# Side-chain edits in a minibinder against a Rhizopus KxDL domain-containing protein

The target, a KxDL domain-containing protein from Rhizopus, has the sequence: MSQTIPKHVLNLKNEQEMQVLMSKQQECLKIYMQAEKNLEAFNRFSAARYQMVHKQFEQHNKLLKQIKKDLNSVFLKLSKIKNHLNTTYPNQYQQSLAKYPPPVLEDD

The starting minibinder, of 73 residues, has the sequence: GVRRRLRRLLRRAQRETKHLVEVLLDIARKLRDGGGDPDTPPAAADIAILVRQLTAFITRELVRVLVRRRTRS

Structure prediction before any mutation:
């Protein structure tokens, strides 16, 4: 009599162990694939967030430079008008400055 | 820092603009009261033009600054 019964029982145990190992391997693969998808999503989200913050910072700096340029244009126009008044109406201009003293200037 | 300095510059521009408008109007009154000749209308027109130009220019620039600040927020 060959060892068919022991081989058959051994084959059943090997088959069950093989199915358990394959099931665990498939479960591990699903976990790794999901972790890879989560890492890819996190990396894309983080890169997009960084680009958004950088873009907002650049826009803020550009806005501040434009505001400074606009304010310098205001001071230039004020100076041009003051020079015109001092040239064209010097006596009236000085009298009006004595009546309405210029505001105190603070420069940072 | 930088935002505080720009705010101070904006307030300074507003104060200096208000002051110059007061001076322009005072000069206009002095020219009107001191003149009764044909040159009075040209002088008053000159001052009126300067007030309109200053007011329109400053208003436009300050509105630009305010709009830029709101779009940033």

The binder's two helices initially lie along a helical stretch of the target that presents hydrophobic L64, I67, V74, F75, L78, I81 and L85 alongside charged D70 and K82. Helix 1 also reaches target Y89 to K99 and the loop beginning at Y100. All structures are computed, and every gain, loss or preservation of binding is a computational judgement, not a measurement. Each variant is compared with the template, the best design up to that point.

## E22I

Binder E22, in helix 1, only grazes target Y100. With isoleucine here, predicted binding is essentially unchanged, and the template stays. I22 rests against Y100, as suits a nonpolar side chain beside an aromatic ring, but binder R12 and K30 lose packing elsewhere, which may offset the gain.

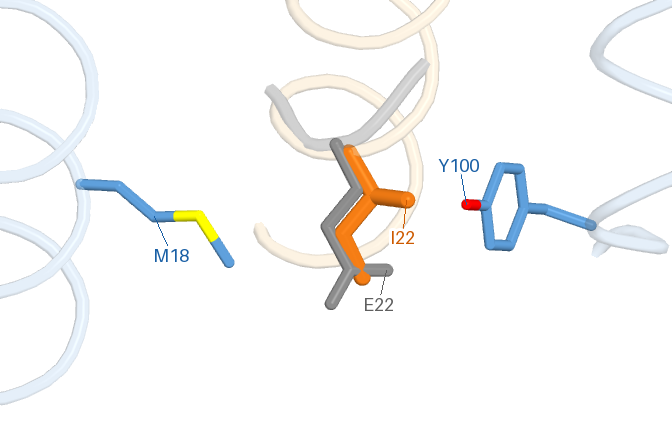
E22I near target M18 and Y100, with the old side chain gray, the new one orange and target residues blue. Each close-up shows one of several predicted models, with close polar atoms joined by dashes; only those that persist from model to model count as bonds in the text.

## R12L and E16V

In helix 1, binder R12 packs against target F75 and L105, while E16 forms a salt bridge with target K82. The double variant is expected to be a much weaker binder and is dropped. L12 keeps the same partners, V16 meets L78 instead of K82, and the pose shifts. Losing the charge pair may contribute, but neither edit is tested alone.

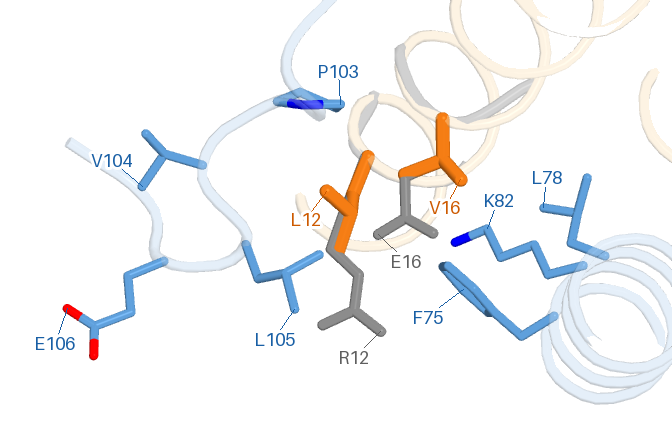
R12L and E16V near target F75, L78, K82 and L105.

## D26K

Binder D26, in helix 1, hydrogen-bonds to target S96, packs against S96 and Y100, and pairs with K99. Substituting lysine gives what is expected to be a much weaker binder, so aspartate stays. The variant cannot be placed reliably on the target. Plausibly, a long positive side chain both repels K99 and fails to reproduce the bond to S96.

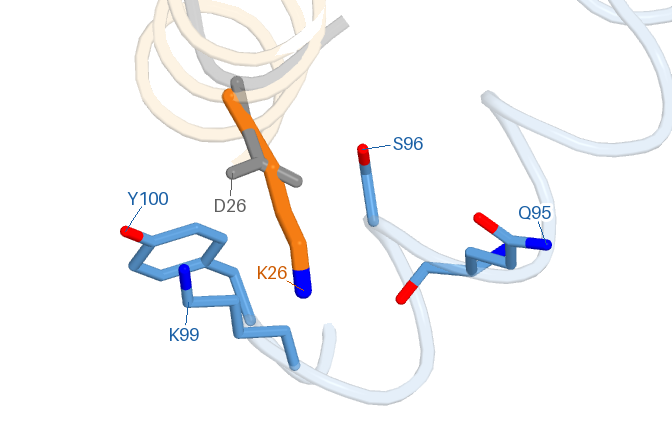
D26K, overlaid on the earlier pose, with target Q95, S96, K99 and Y100.

## K30R and E61K

Binder K30, in helix 1, lies against target Q92 and Q95, near the like charge of K99. E61, in helix 2, touches target V74 and sits near acidic D70. This variant is expected to be a stronger binder and becomes the template. R30 keeps the packing and adds a hydrogen bond to Q95, while K61 forms a salt bridge with D70. Relief of like-charge crowding at both sites is a likely explanation, although the credit cannot be divided.

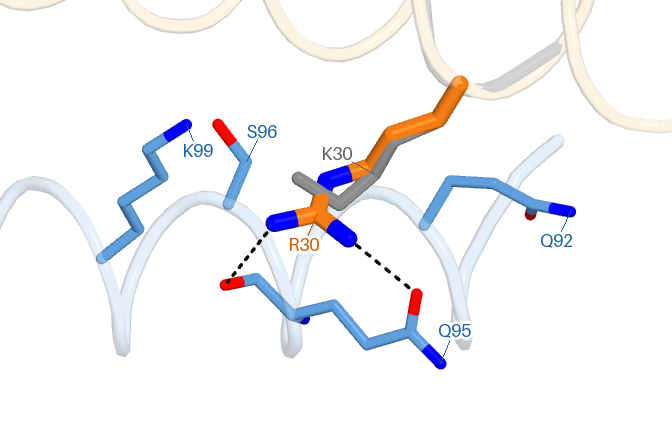
K30R with target Q92, Q95, S96 and K99.

## I27V

Binder I27, in helix 1, packs against target L85, Q92 and Y93. Valine leaves the expected binding about level and is not adopted. The shorter side chain retains only Q92, but its backbone and binder R30 now hydrogen-bond to S96, perhaps compensating for the lost hydrophobic contact.

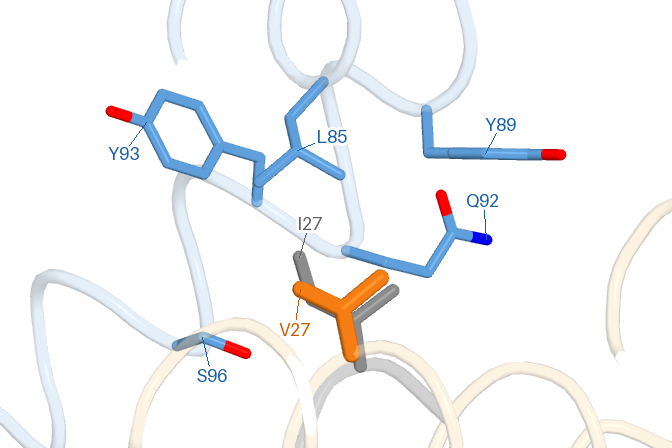
I27V with target L85, Y89, Q92, Y93 and S96.

## L10W and I27L

Both edits fall in helix 1, where binder L10 touches target L71 and I27 touches L85, Q92 and Y93. The variant is expected to be neither a stronger nor a weaker binder, and the template stands. W10 reaches Q25, C28 and L29 as well as L71, and hydrogen-bonds to the Q25 backbone. L27 exchanges Y93 for Y89 and makes a backbone bond to S96. The broader contact brings no evident net benefit.

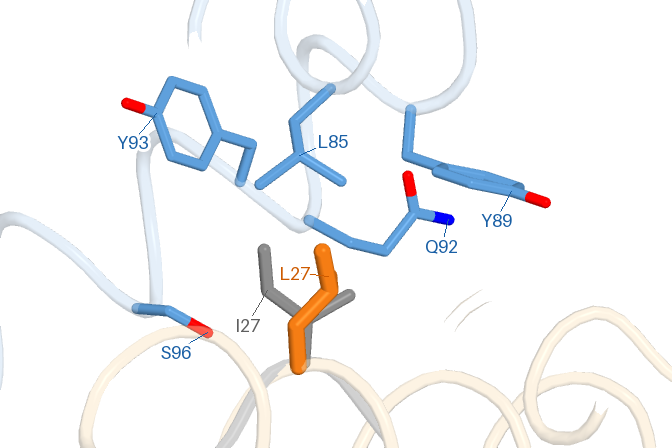
I27L with target L85, Y89, Q92, Y93 and S96.

## D26S and I27S

Binder D26 engages target S96, K99 and Y100, and its neighbour I27 covers L85, Q92 and Y93. With serine at both positions, the design is expected to be a much weaker binder and is set aside. Both serines hydrogen-bond to S96, but the K99 salt bridge and the packing on L85 and Y93 disappear. The pose moves, and binder E16 parts from K82. Since V27 also gives up that packing without penalty, the cause may be the missing acid, the added polarity at 27, or both.

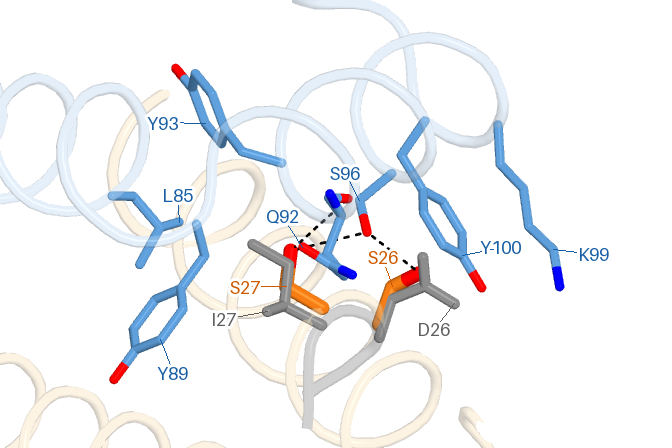
D26S and I27S near target L85, Q92, Y93, S96, K99 and Y100.

## R3L and E22I

In this template, binder R3, near the start of helix 1, hydrogen-bonds to target H60, and E22 packs against Y100. Predicted binding holds steady, and neither edit is kept. L3 merely brushes L64, while I22 stays on Y100. The H60 bond thus appears dispensable. Binder D26 also loses its salt bridge to K99 here, suggesting that this bridge alone does not account for the aspartate's value.

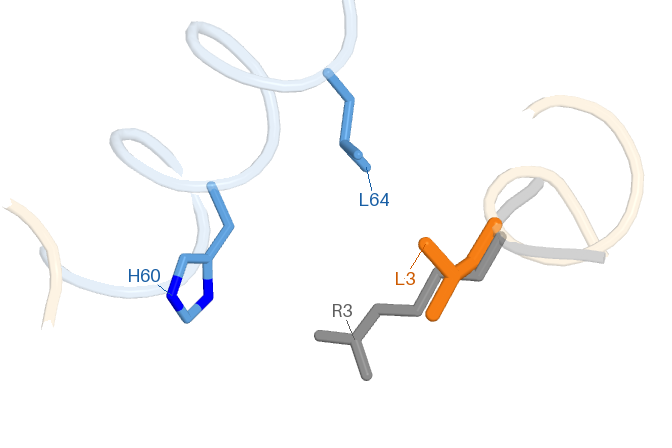
R3L with target H60 and L64.

## T17V

Binder T17, in helix 1, makes only glancing contact with target V74 and L78. The valine variant is expected to bind about as well as the template, which is retained. Replacing the hydroxyl with a methyl group lets V17 pack against L78, but in this pose either branched side chain seems adequate.

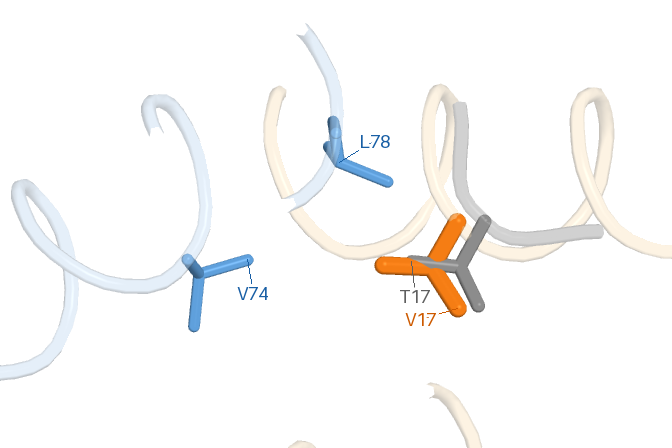
T17V with target V74 and L78.

## R12Q and E16I

Binder R12 lies against target F75 and L105, and E16 pairs with K82. No appreciable change in binding is predicted, so the template remains. Q12 keeps L105 and hydrogen-bonds to the E106 backbone, while I16 packs against L78 and L105. The K82 salt bridge can evidently be given up, so its loss alone is unlikely to explain R12L with E16V. The new hydrogen bond or the larger side chain at 16 may compensate here.

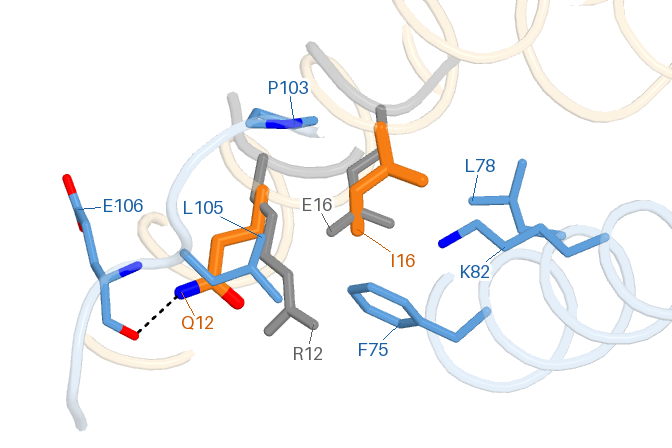
R12Q and E16I near target F75, L78, K82, L105 and E106.

## E22M and I58L

Binder E22 rests on target Y100, and I58, in helix 2, on target V74. Expected binding is much the same, and the edits are not carried forward. M22 and L58 keep the same partners, consistent with both sites accepting more than one side-chain shape.

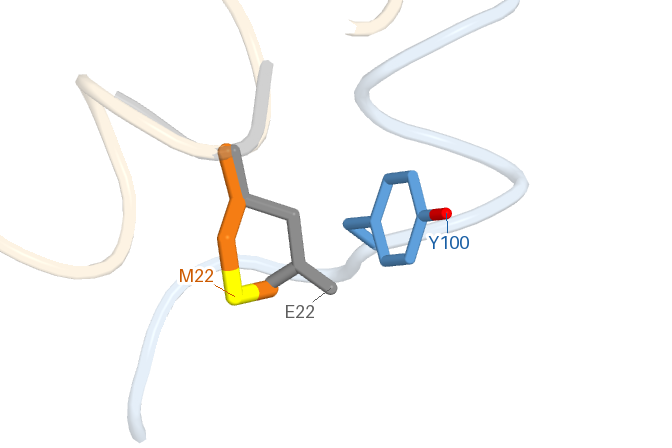
E22M with target Y100.

## R3F

Binder R3 hydrogen-bonds to target H60. Phenylalanine in its place is expected to make a stronger binder, and this variant becomes the template. The pose shifts, and F3 packs against L39, E40 and N43 in a helical stretch earlier in the target. Binder L10 gains Y32 and A35 in the same stretch, although contacts with V74, I81 and K82 are lost elsewhere. Because leucine at 3, tested alongside E22I, brought no gain, the broad aromatic ring probably matters more than simply removing the charge.

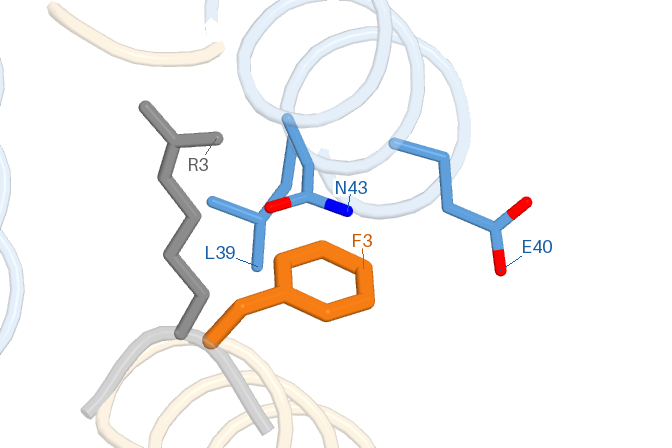
R3F with target L39, E40 and N43.

## T71A

Binder T71, in the C-terminal loop, has no persistent contact with the target. The alanine variant is expected to be a weaker binder and is discarded. A71 makes no lasting contact either, while distant binder R12 and R15 lose target L105 and P103. Local contacts do not explain the result.

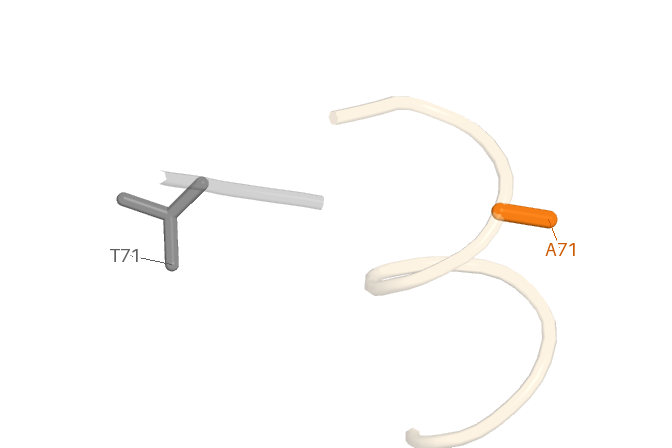
T71A, with no target residue close enough to be drawn.

## V23Y and D39W

Binder V23, in helix 1, packs against target Y93, and binder D39, in the loop between the helices, just reaches target L10. Together the edits are expected to give a much weaker binder, and the template is kept. Y23 leaves Y93 for S96, L97 and Y100, bonding to the Y100 backbone, while W39 finds no stable partner. Binder R12, R15 and K18 also lose contacts. Tyrosine may be too bulky for this site, but the tryptophan could equally be responsible.

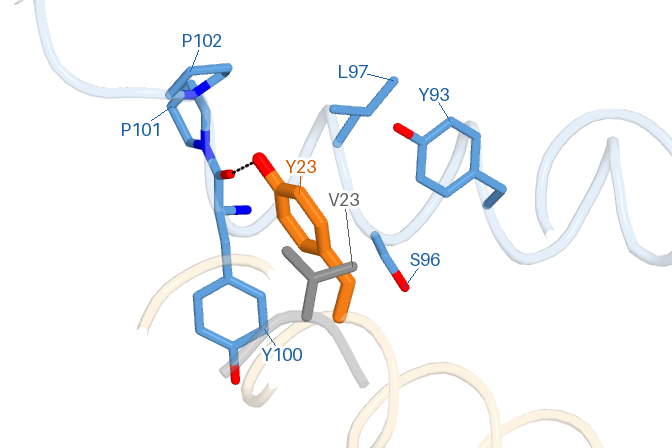
V23Y near target Y93, S96, L97 and Y100.

## R72S

Binder R72, in the C-terminal loop, makes no sustained target contact in this template. Serine leaves predicted binding where it was and is not retained. S72 is likewise disengaged, so the charge here seems to matter little.

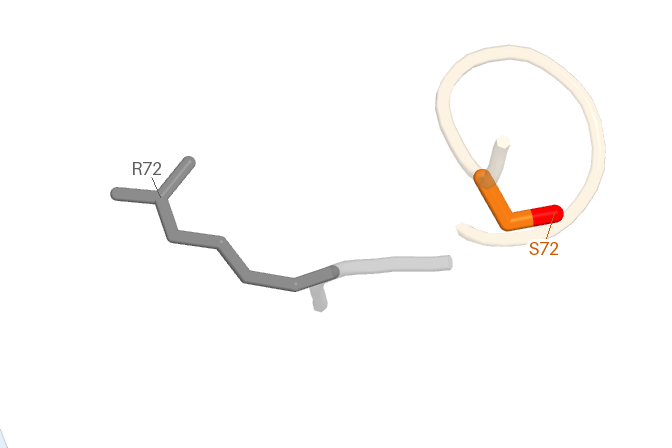
R72S, with no target residue near enough to be shown.

## T17S

In the current pose, binder T17 packs against target Y32 and hydrogen-bonds to it. The serine variant is expected to be a weaker binder, so threonine stays. S17 leaves Y32 and only skims V74 and L78. The pose shifts, and binder F3 loses E40 and N43 while L10 loses A35. Serine keeps the hydroxyl but lacks the branch shared by threonine and the valine tolerated on an earlier template, so that branch may help seat the helix.

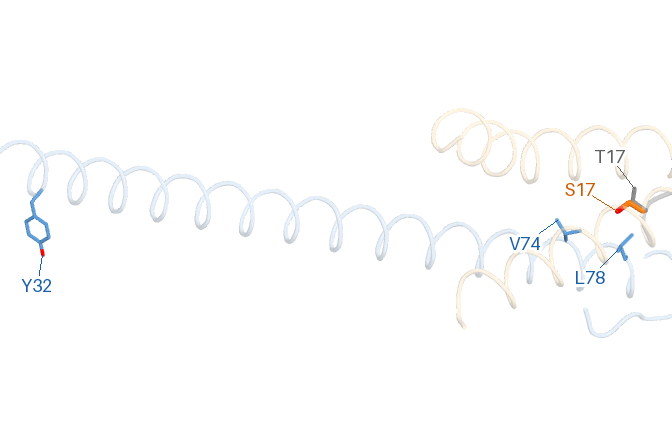
T17S with target Y32, V74 and L78.

## G34E

Binder G34, in the loop between the helices, has no regular partner on the target. The glutamate variant is expected to be a comparable binder, and the template is left as it is. E34 reaches target Q92 and hydrogen-bonds to it, but a bond at the edge of the interface probably adds little, since water can serve both groups about as well.

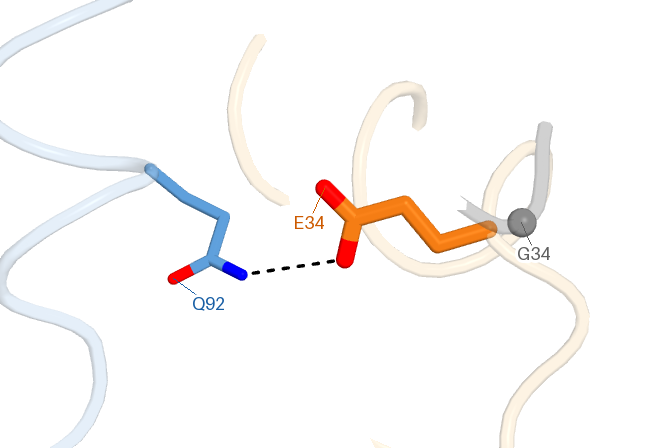
G34E with target Q92.

## L6Y

Binder L6, in helix 1, packs against target L64 and K68. With tyrosine, the design is expected to be a weaker binder, and the edit is rejected. Y6 keeps both partners, but the pose moves and binder F3 loses L39, E40 and N43. The larger ring probably displaces this end of the helix, a cost that a restored salt bridge between binder K61 and target D70 does not repay.

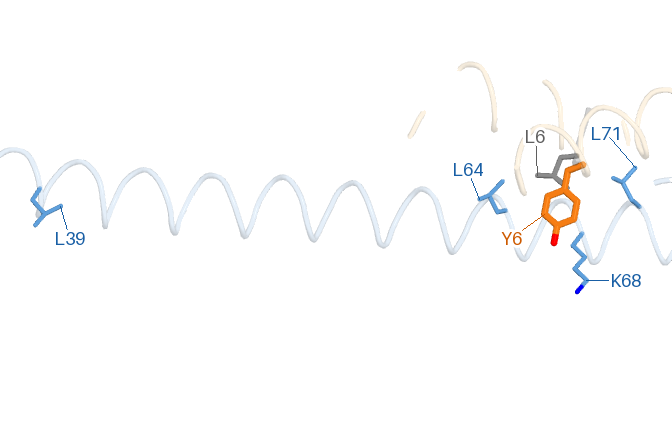
L6Y with target L39, L64, K68 and L71.

## The resulting design

The best design carries R3F, K30R and E61K and is expected to be a much stronger binder than the starting design.

Its sequence is: GVFRRLRRLLRRAQRETKHLVEVLLDIARRLRDGGGDPDTPPAAADIAILVRQLTAFITRKLVRVLVRRRTRS

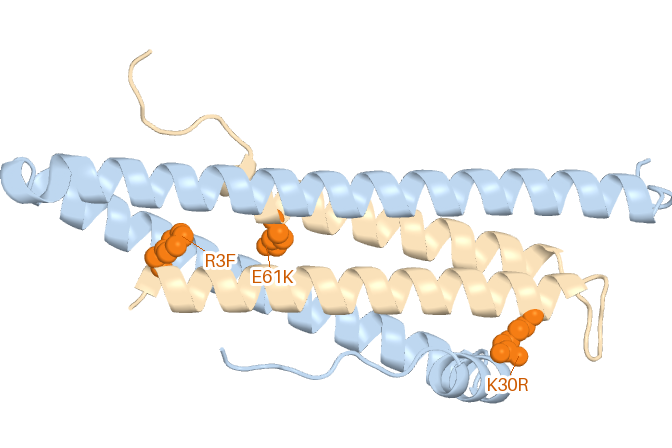
The final complex, with the target pale blue, the binder pale orange and side chains that differ from the start as orange spheres.

## What the predictions favor against this target

At the start of helix 1, the predictions favor an aromatic residue at binder position 3 against target L39, E40 and N43, leucine over tyrosine at 6, and threonine over serine at 17 beside target Y32. Further along, they favor aspartate at 26 facing target S96 and K99, with an aliphatic neighbour at 27. Arginine at 30, bonding to target Q95, and lysine at 61, beside target D70, are favored as a pair, although K61 only packs against D70 in the final pose.

The modelled interface also rests on residues never varied: binder H19 bonds to the backbone of target Y100 and P101, L20 and L54 cover target L78 and I81, D46 bonds to target H84 and Y89, and R64 pairs with target D70. Binder positions 22, 34, 58 and 72 tolerate the replacements tried.

The predictions disfavor lysine at 26, serines at both 26 and 27, alanine at 71, and the combinations R12L with E16V and V23Y with D39W. Added contacts alone are a poor guide, since a bulkier side chain can find new partners while the rest of the binder loses its own.